# Substitutions in a minibinder against a Burkholderia metallo-endopeptidase domain

The target is a lysine-specific metallo-endopeptidase domain-containing protein from Burkholderia.

Target sequence: MISIWRVPMTTSSQPSVSLDGPPICPNMTDSAFRKRILELRDEAVEITLRRRMELTRWNPATEARVIEWFGSANIDTRRRLTSGLDALARVMANLGPRNFVRIGSDADRATGCLPNMKHLDAVVAHVCRPDTATHTIAINLPFCSLPERSAGNLSSQQLTIVHECAHFADTFDAGDHPAAYGRWACAQFAKRYPGIAIGNADNIAWFILAR

Starting binder sequence: NPDQNYYPHPKIENKGKEVVKELRDEGYSHDEIKAILLEILEELGEMEDDSEERLIAIKIITMALNILPDIVEEEEQ

This is the structural model for those sequences.
Amino acid sequence: MISIWRVPMTTSSQPSVSLDGPPICPNMTDSAFRKRILELRDEAVEITLRRRMELTRWNPATEARVIEWFGSANIDTRRRLTSGLDALARVMANLGPRNFVRIGSDADRATGCLPNMKHLDAVVAHVCRPDTATHTIAINLPFCSLPERSAGNLSSQQLTIVHECAHFADTFDAGDHPAAYGRWACAQFAKRYPGIAIGNADNIAWFILAR
Amino acid sequence: NPDQNYYPHPKIENKGKEVVKELRDEGYSHDEIKAILLEILEELGEMEDDSEERLIAIKIITMALNILPDIVEEEEQ
């Protein structure tokens, strides 16, 4: 529900292990990384709720944005977006410092989806789609080099968080199409495959975050 | 593994930048580069080969298209 910081703490037994553990990103302390990633997550939640409100108020600008990212604004698309954005905002809002782990760690392996160790250098982040119990987000070193937010057509740390959360079975249950990564490519994918684009995680992330 | 999803590595972005740079160095215009990349992407999409090499190539060409500034806007004017 709300963060663990609302639990009454009448003892000195509160563990600091997650804050003192080895850093996920070598260019910052683990404490600084987790503070940064939760700030990006908080902003993403607020933007997601704004997009959700726009679906309720439904005006021509909202219709145009939905068509831009998903290729159609029919009733089925609107229903999937409404349900998915509510769930995505809820899942993202409930993320805490311990949801973000190193790729290949024990916590990542415990999700039941094993990373492909041969191509770890090709991976920014991953999640296990059926992991609705922990919502674990595994971070790899290349994530650390991304800009915090997207300024153009290419990804960012914030876009990656939204993208990965859209994969969970209890949000959008989205997949990945190899030709549909990046702002321009996702918009083209929507034009070509309107019935399929709403199932692509990067399309959902750009719908939410694109300015 | 269909239950495991990945986001593309910055290395694929760098390969996309190299493709664009090489085409510019060959003297192709922005519109010619876009047309070449779109043709390559279509050819890759029509292949019935799900090899890792094909999927990586699709991602590289897709990133090259994302890197070309004003690609969609210039063609739609």

All structures and changes in binding described here are computed predictions, with no measurement to confirm them.

1. Q: The binder's loop residue H9 hydrogen-bonds to the backbone of target D121 and rests against target D121, A122 and P142. What does H9S do?

A: The design is predicted to bind far better than the start and becomes the incumbent. S9 keeps the bond to D121, still touches A122 and P142, and adds a backbone-to-backbone hydrogen bond with A122. Elsewhere, binder N5, I12 and E52 gain contacts with target D176, A122 and N116, respectively. The smaller side chain probably lets the backbones approach closely enough to pair.

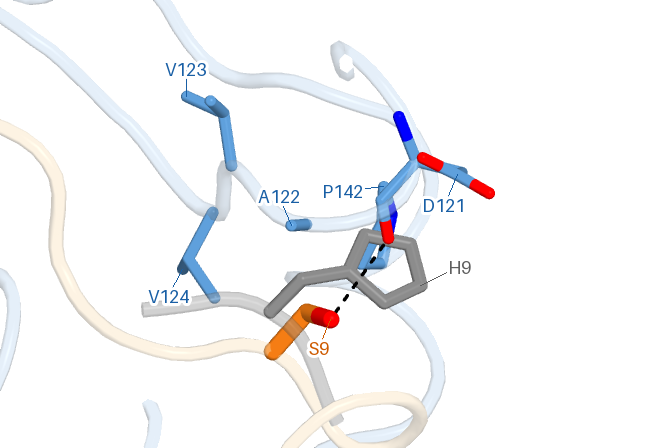
H9S beside target D121, A122 and P142, with the old side chain in gray, the new one in orange and target residues in blue. These views use one predicted model apiece and draw its polar contacts as dashes; a bond that most other predictions lack is treated as absent in the text.

2. Q: In the binder's third helix, E52 lies against target H119 and hydrogen-bonds to it and to target N116. How does E52N fare?

A: The modelled interface deteriorates, and E52 stays. Asparagine still touches H119 but makes neither hydrogen bond, while binder K59 and N66 lose their packing against target P178 and N153, respectively. The shorter, uncharged side chain may be unable to reach the partners that steady this end of the helix.

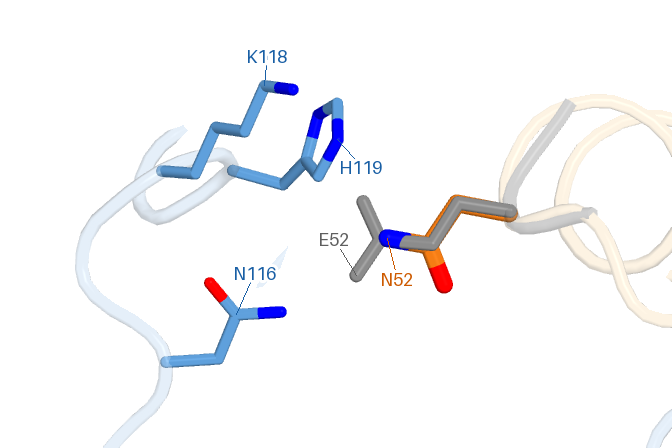
E52N with target N116, K118 and H119.

3. Q: Farther along that helix, binder D70 only grazes target N153. Does removing its charge with D70N matter?

A: Predicted binding is about the same, so the incumbent stands. N70 is just as marginal a contact, which may explain why the charge matters little. Binder K34 loses touch with target W184, and binder E52 loses its hydrogen bond to target H119, at no evident cost.

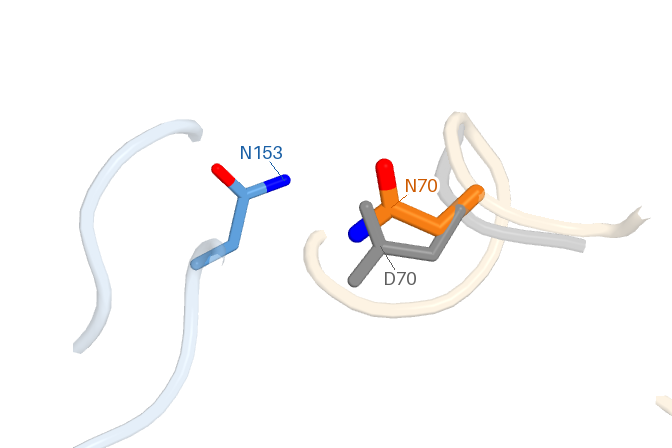
D70N beside target N153.

4. Q: Binder K59, also in the third helix, lies against target P178 and Y181. What follows from K59W?

A: The modelled interface improves, and W59 joins S9 in the incumbent. Tryptophan keeps both neighbours and also reaches target M117, suggesting that its broad ring covers this largely nonpolar patch better than lysine can. Other contacts shift too: binder P2 and D3 gain backbone hydrogen bonds to target R129, for example, while binder E52 loses its bond to target N116.

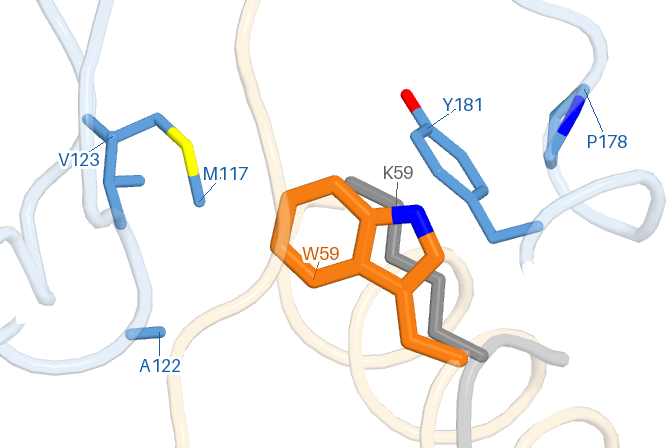
K59W among target M117, P178 and Y181.

5. Q: On the binder's strand, Y6 touches target P115, M117, V123 and H126, hydrogen-bonds to target N116, and bonds through its backbone to target Y181. What happens when Y6G removes the side chain?

A: The prediction hardly moves, and the incumbent keeps Y6. Glycine retains only the backbone bond to Y181, and binder P2 and D3 lose their contacts with target R129 and P130. The contacts do not explain why so much loss costs so little, though the backbone bond may be what counts here.

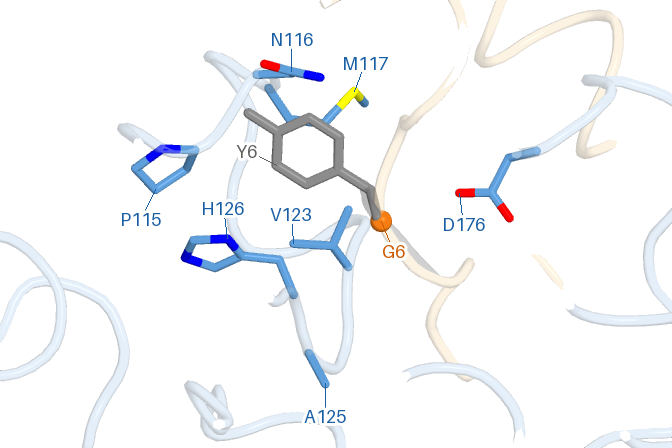
Y6G with target P115, N116, M117, V123 and H126.

6. Q: The binder's strand residue Q4 touches target C113 and hydrogen-bonds to target H126 and the backbones of C113 and L114. What does shortening it with Q4N do?

A: The modelled interface holds level, and the substitution is not kept. N4 still touches C113 and bonds to the L114 backbone, but the other hydrogen bonds are gone. They apparently add little, perhaps because water can satisfy the same groups.

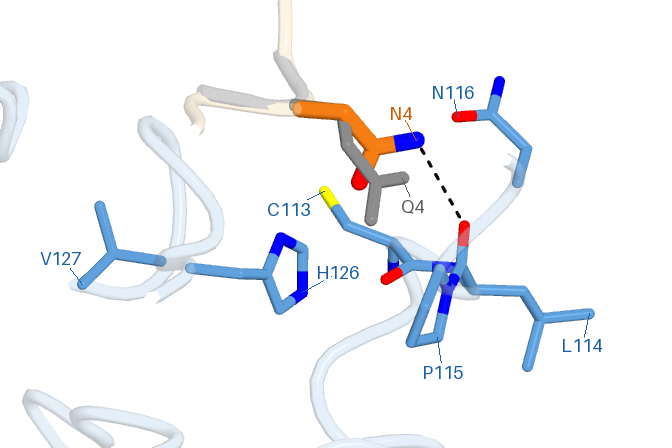
Q4N near target C113, L114 and H126.

7. Q: In the binder's opening loop, P2 hydrogen-bonds through its backbone to target R129. How does P2V compare?

A: It is predicted to bind about as well, leaving the incumbent in place. Valine makes the same bond, which plausibly needs no particular side chain. Binder Y6 gains a backbone hydrogen bond to target D176 without apparent benefit.

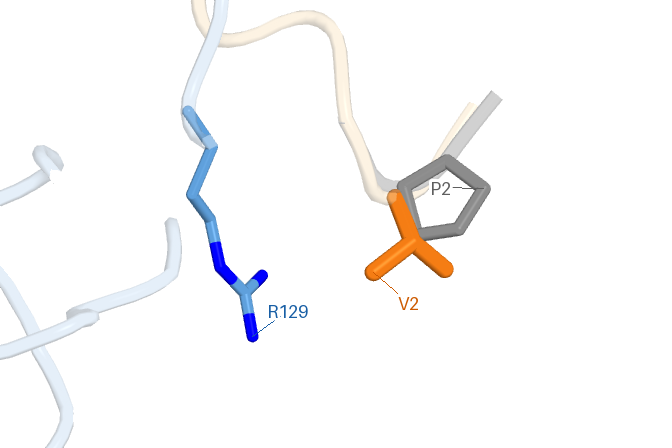
P2V beside target R129.

8. Q: Binder Q4 offers hydrogen bonds to target C113, L114 and H126. What if Q4M puts a nonpolar side chain there?

A: Predicted binding is essentially unchanged, and Q4 remains. Methionine gives up the hydrogen bonds and settles against target C113, L114, P115 and H126. Together with Q4N, this trial suggests that the site accepts polar contacts and nonpolar packing about equally.

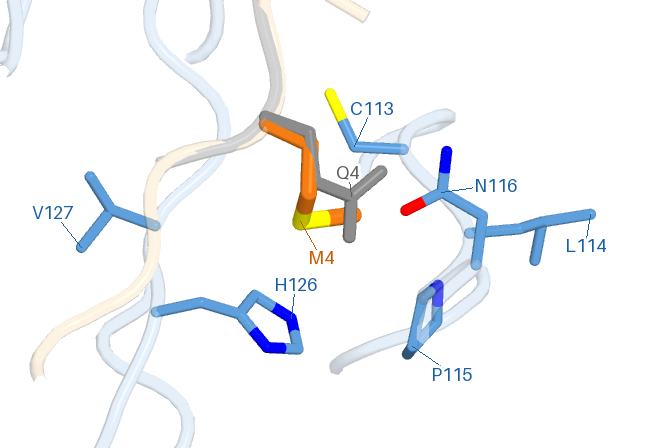
Q4M with target C113, L114, P115 and H126.

9. Q: Binder E73, late in the third helix, has no lasting contact with the target in the incumbent. What comes of E73Y?

A: The modelled interface is neither clearly better nor worse, so E73 is retained. Tyrosine finds no consistent partner either, probably because it sits too far from the target to pack.

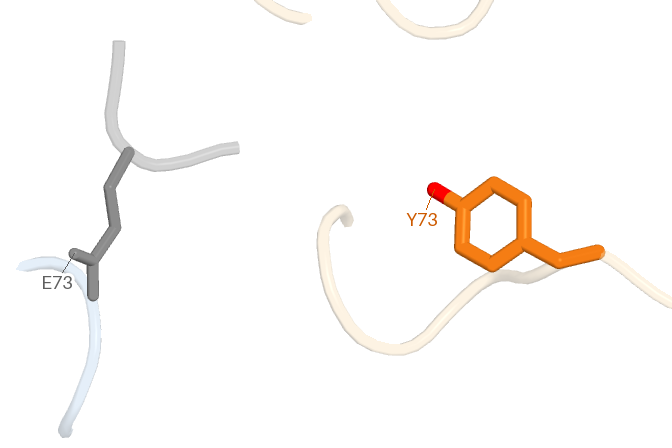
E73Y, with the old binder laid onto the new pose and no target residue near enough to draw.

10. Q: In the binder's first helix, K11 rests on target D121 and forms a salt bridge with it. What is the effect of K11L?

A: The design is predicted to bind much like the incumbent, which stays. Leucine keeps the packing against D121 but cannot pair with its charge. The salt bridge seems to contribute little, as is common for ion pairs exposed to water.

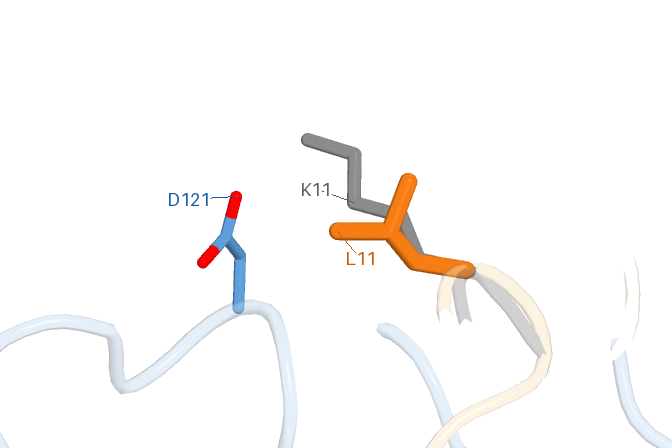
K11L beside target D121.

11. Q: Binder N66, in the third helix, hydrogen-bonds to the backbones of target Y181, R183, W184 and A185. It also touches target G182 and N153, bonding to the latter through its own backbone. How does N66I fare?

A: This variant is predicted to bind far worse and is dropped. It cannot be placed reliably on the target, so its contacts are unknown. The asparagine amide likely anchors the helix to this stretch of backbone, whereas branched, nonpolar isoleucine would crowd those polar groups without satisfying them.

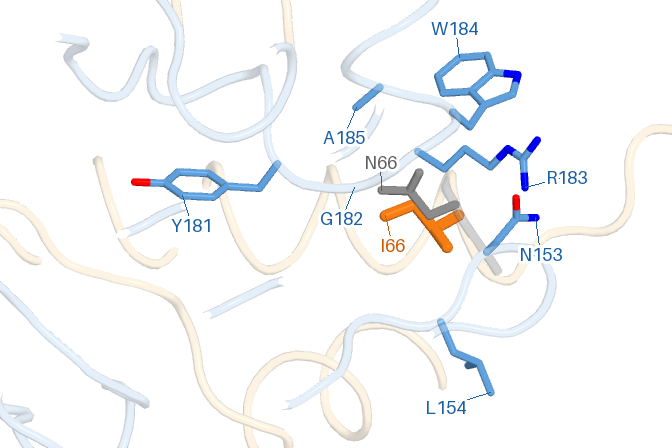
N66I with target N153 and Y181 through A185.

12. Q: Binder I56, on the same helix, sits against target M117 and H119. Does trimming it with I56V make a difference?

A: Very little changes in predicted binding, and I56 is kept. Valine only brushes M117 and no longer reaches H119, so this packing is probably peripheral.

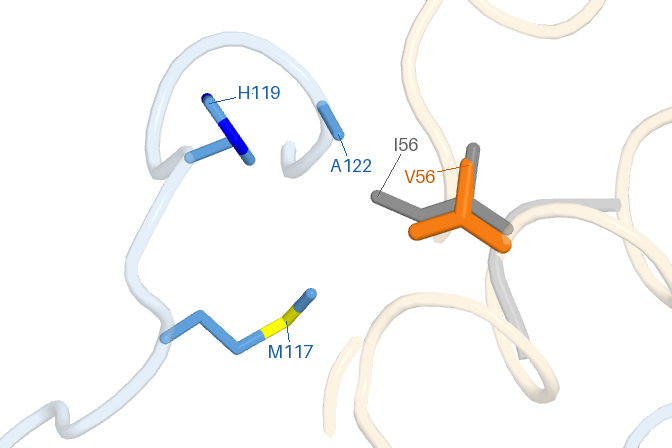
I56V near target M117, H119 and A122.

13. Q: Binder P69 lies in the third helix and makes no persistent target contact. What does P69M do?

A: The design is predicted to bind better, and M69 enters the incumbent. Methionine reaches target W184, while neighbouring binder D70 now touches target G152 and hydrogen-bonds to target N153. The gain could come from the new packing, from relieving the helix of a proline, or from both.

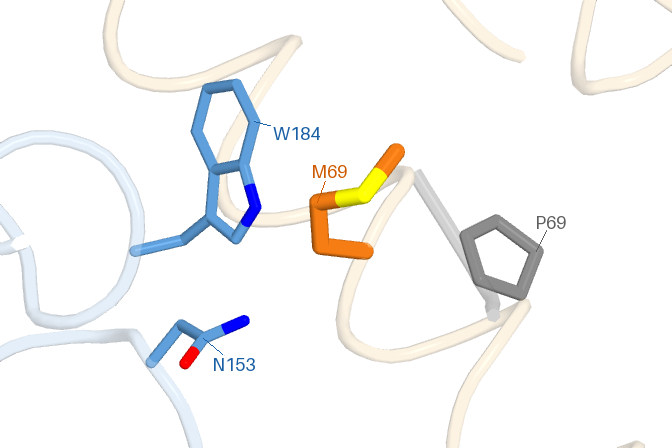
P69M with target N153 and W184.

14. Q: Binder Y6 still touches target P115, M117, V123 and H126 and hydrogen-bonds to target N116 and Y181. How does Y6Q compare?

A: The modelled interface comes out about even, and Y6 stays. Glutamine touches M117 and V123, keeps the backbone bond to Y181 and adds one to target D176. Binder Q4 gains contact with target H126, while binder E42 loses a salt bridge with target R192. As with Y6G, the aromatic ring appears dispensable.

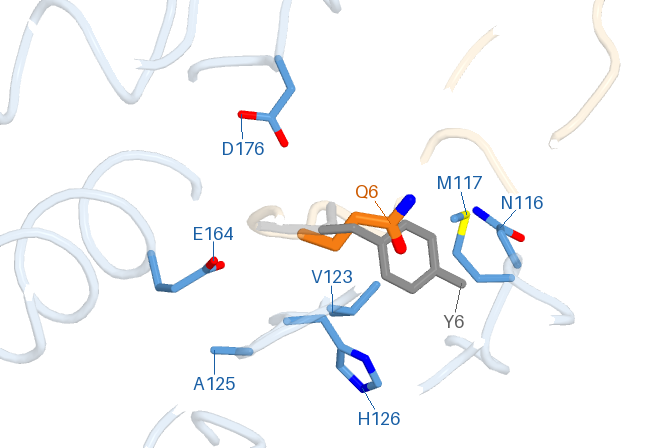
Y6Q among target N116, M117, V123, H126 and D176.

15. Q: Binder M69 leans on target W184. What happens when M69Q makes it polar?

A: Predicted binding stays about level, and the incumbent keeps methionine. Glutamine also lies against W184. This suggests that a long, helix-compatible side chain suffices, and that methionine's greater hydrophobicity is not essential.

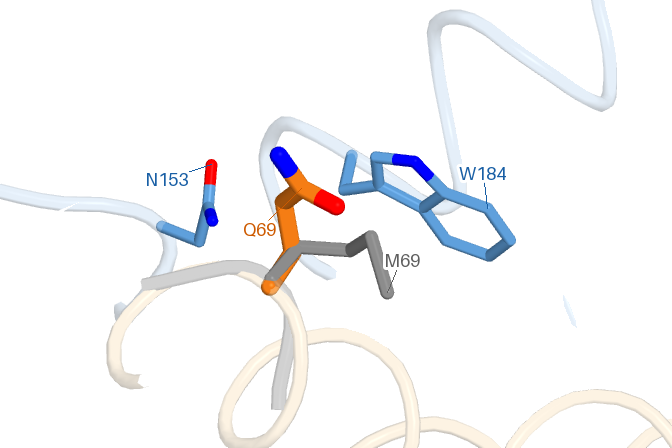
M69Q with target N153 and W184.

The best design overall carries H9S, K59W and P69M. It is predicted to bind far better than the start, and its interface is modelled with confidence.

Final sequence: NPDQNYYPSPKIENKGKEVVKELRDEGYSHDEIKAILLEILEELGEMEDDSEERLIAIWIITMALNILMDIVEEEEQ

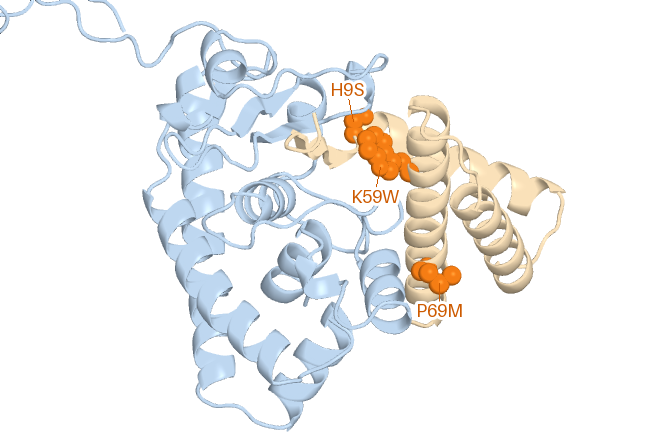
The whole final complex, with the target in pale blue, the binder in pale orange and the side chains from H9S, K59W and P69M as orange spheres.

Against this target, the predictions favor a binder that hydrogen-bonds to the target's backbone and covers the nonpolar patches nearby. At binder position 9 they favor a small residue, serine, that pairs with target D121 and A122, and at 66 an asparagine that bonds to the target backbone around Y181 to A185. They also favor a broad aromatic at 59 over target M117, P178 and Y181, glutamate at 52 beside target H119, and methionine or glutamine at 69 against target W184. Binder Y7 pairs with the target strand at V124 and A125 and hydrogen-bonds to target S155 and D202, so it looks central, although no trial tests it.

Binder positions 2, 4, 6, 11, 56, 70 and 73 tolerate the single substitutions tried. The choices the predictions disfavor most are isoleucine at 66 and histidine at 9, followed by asparagine at 52, lysine at 59 and proline at 69.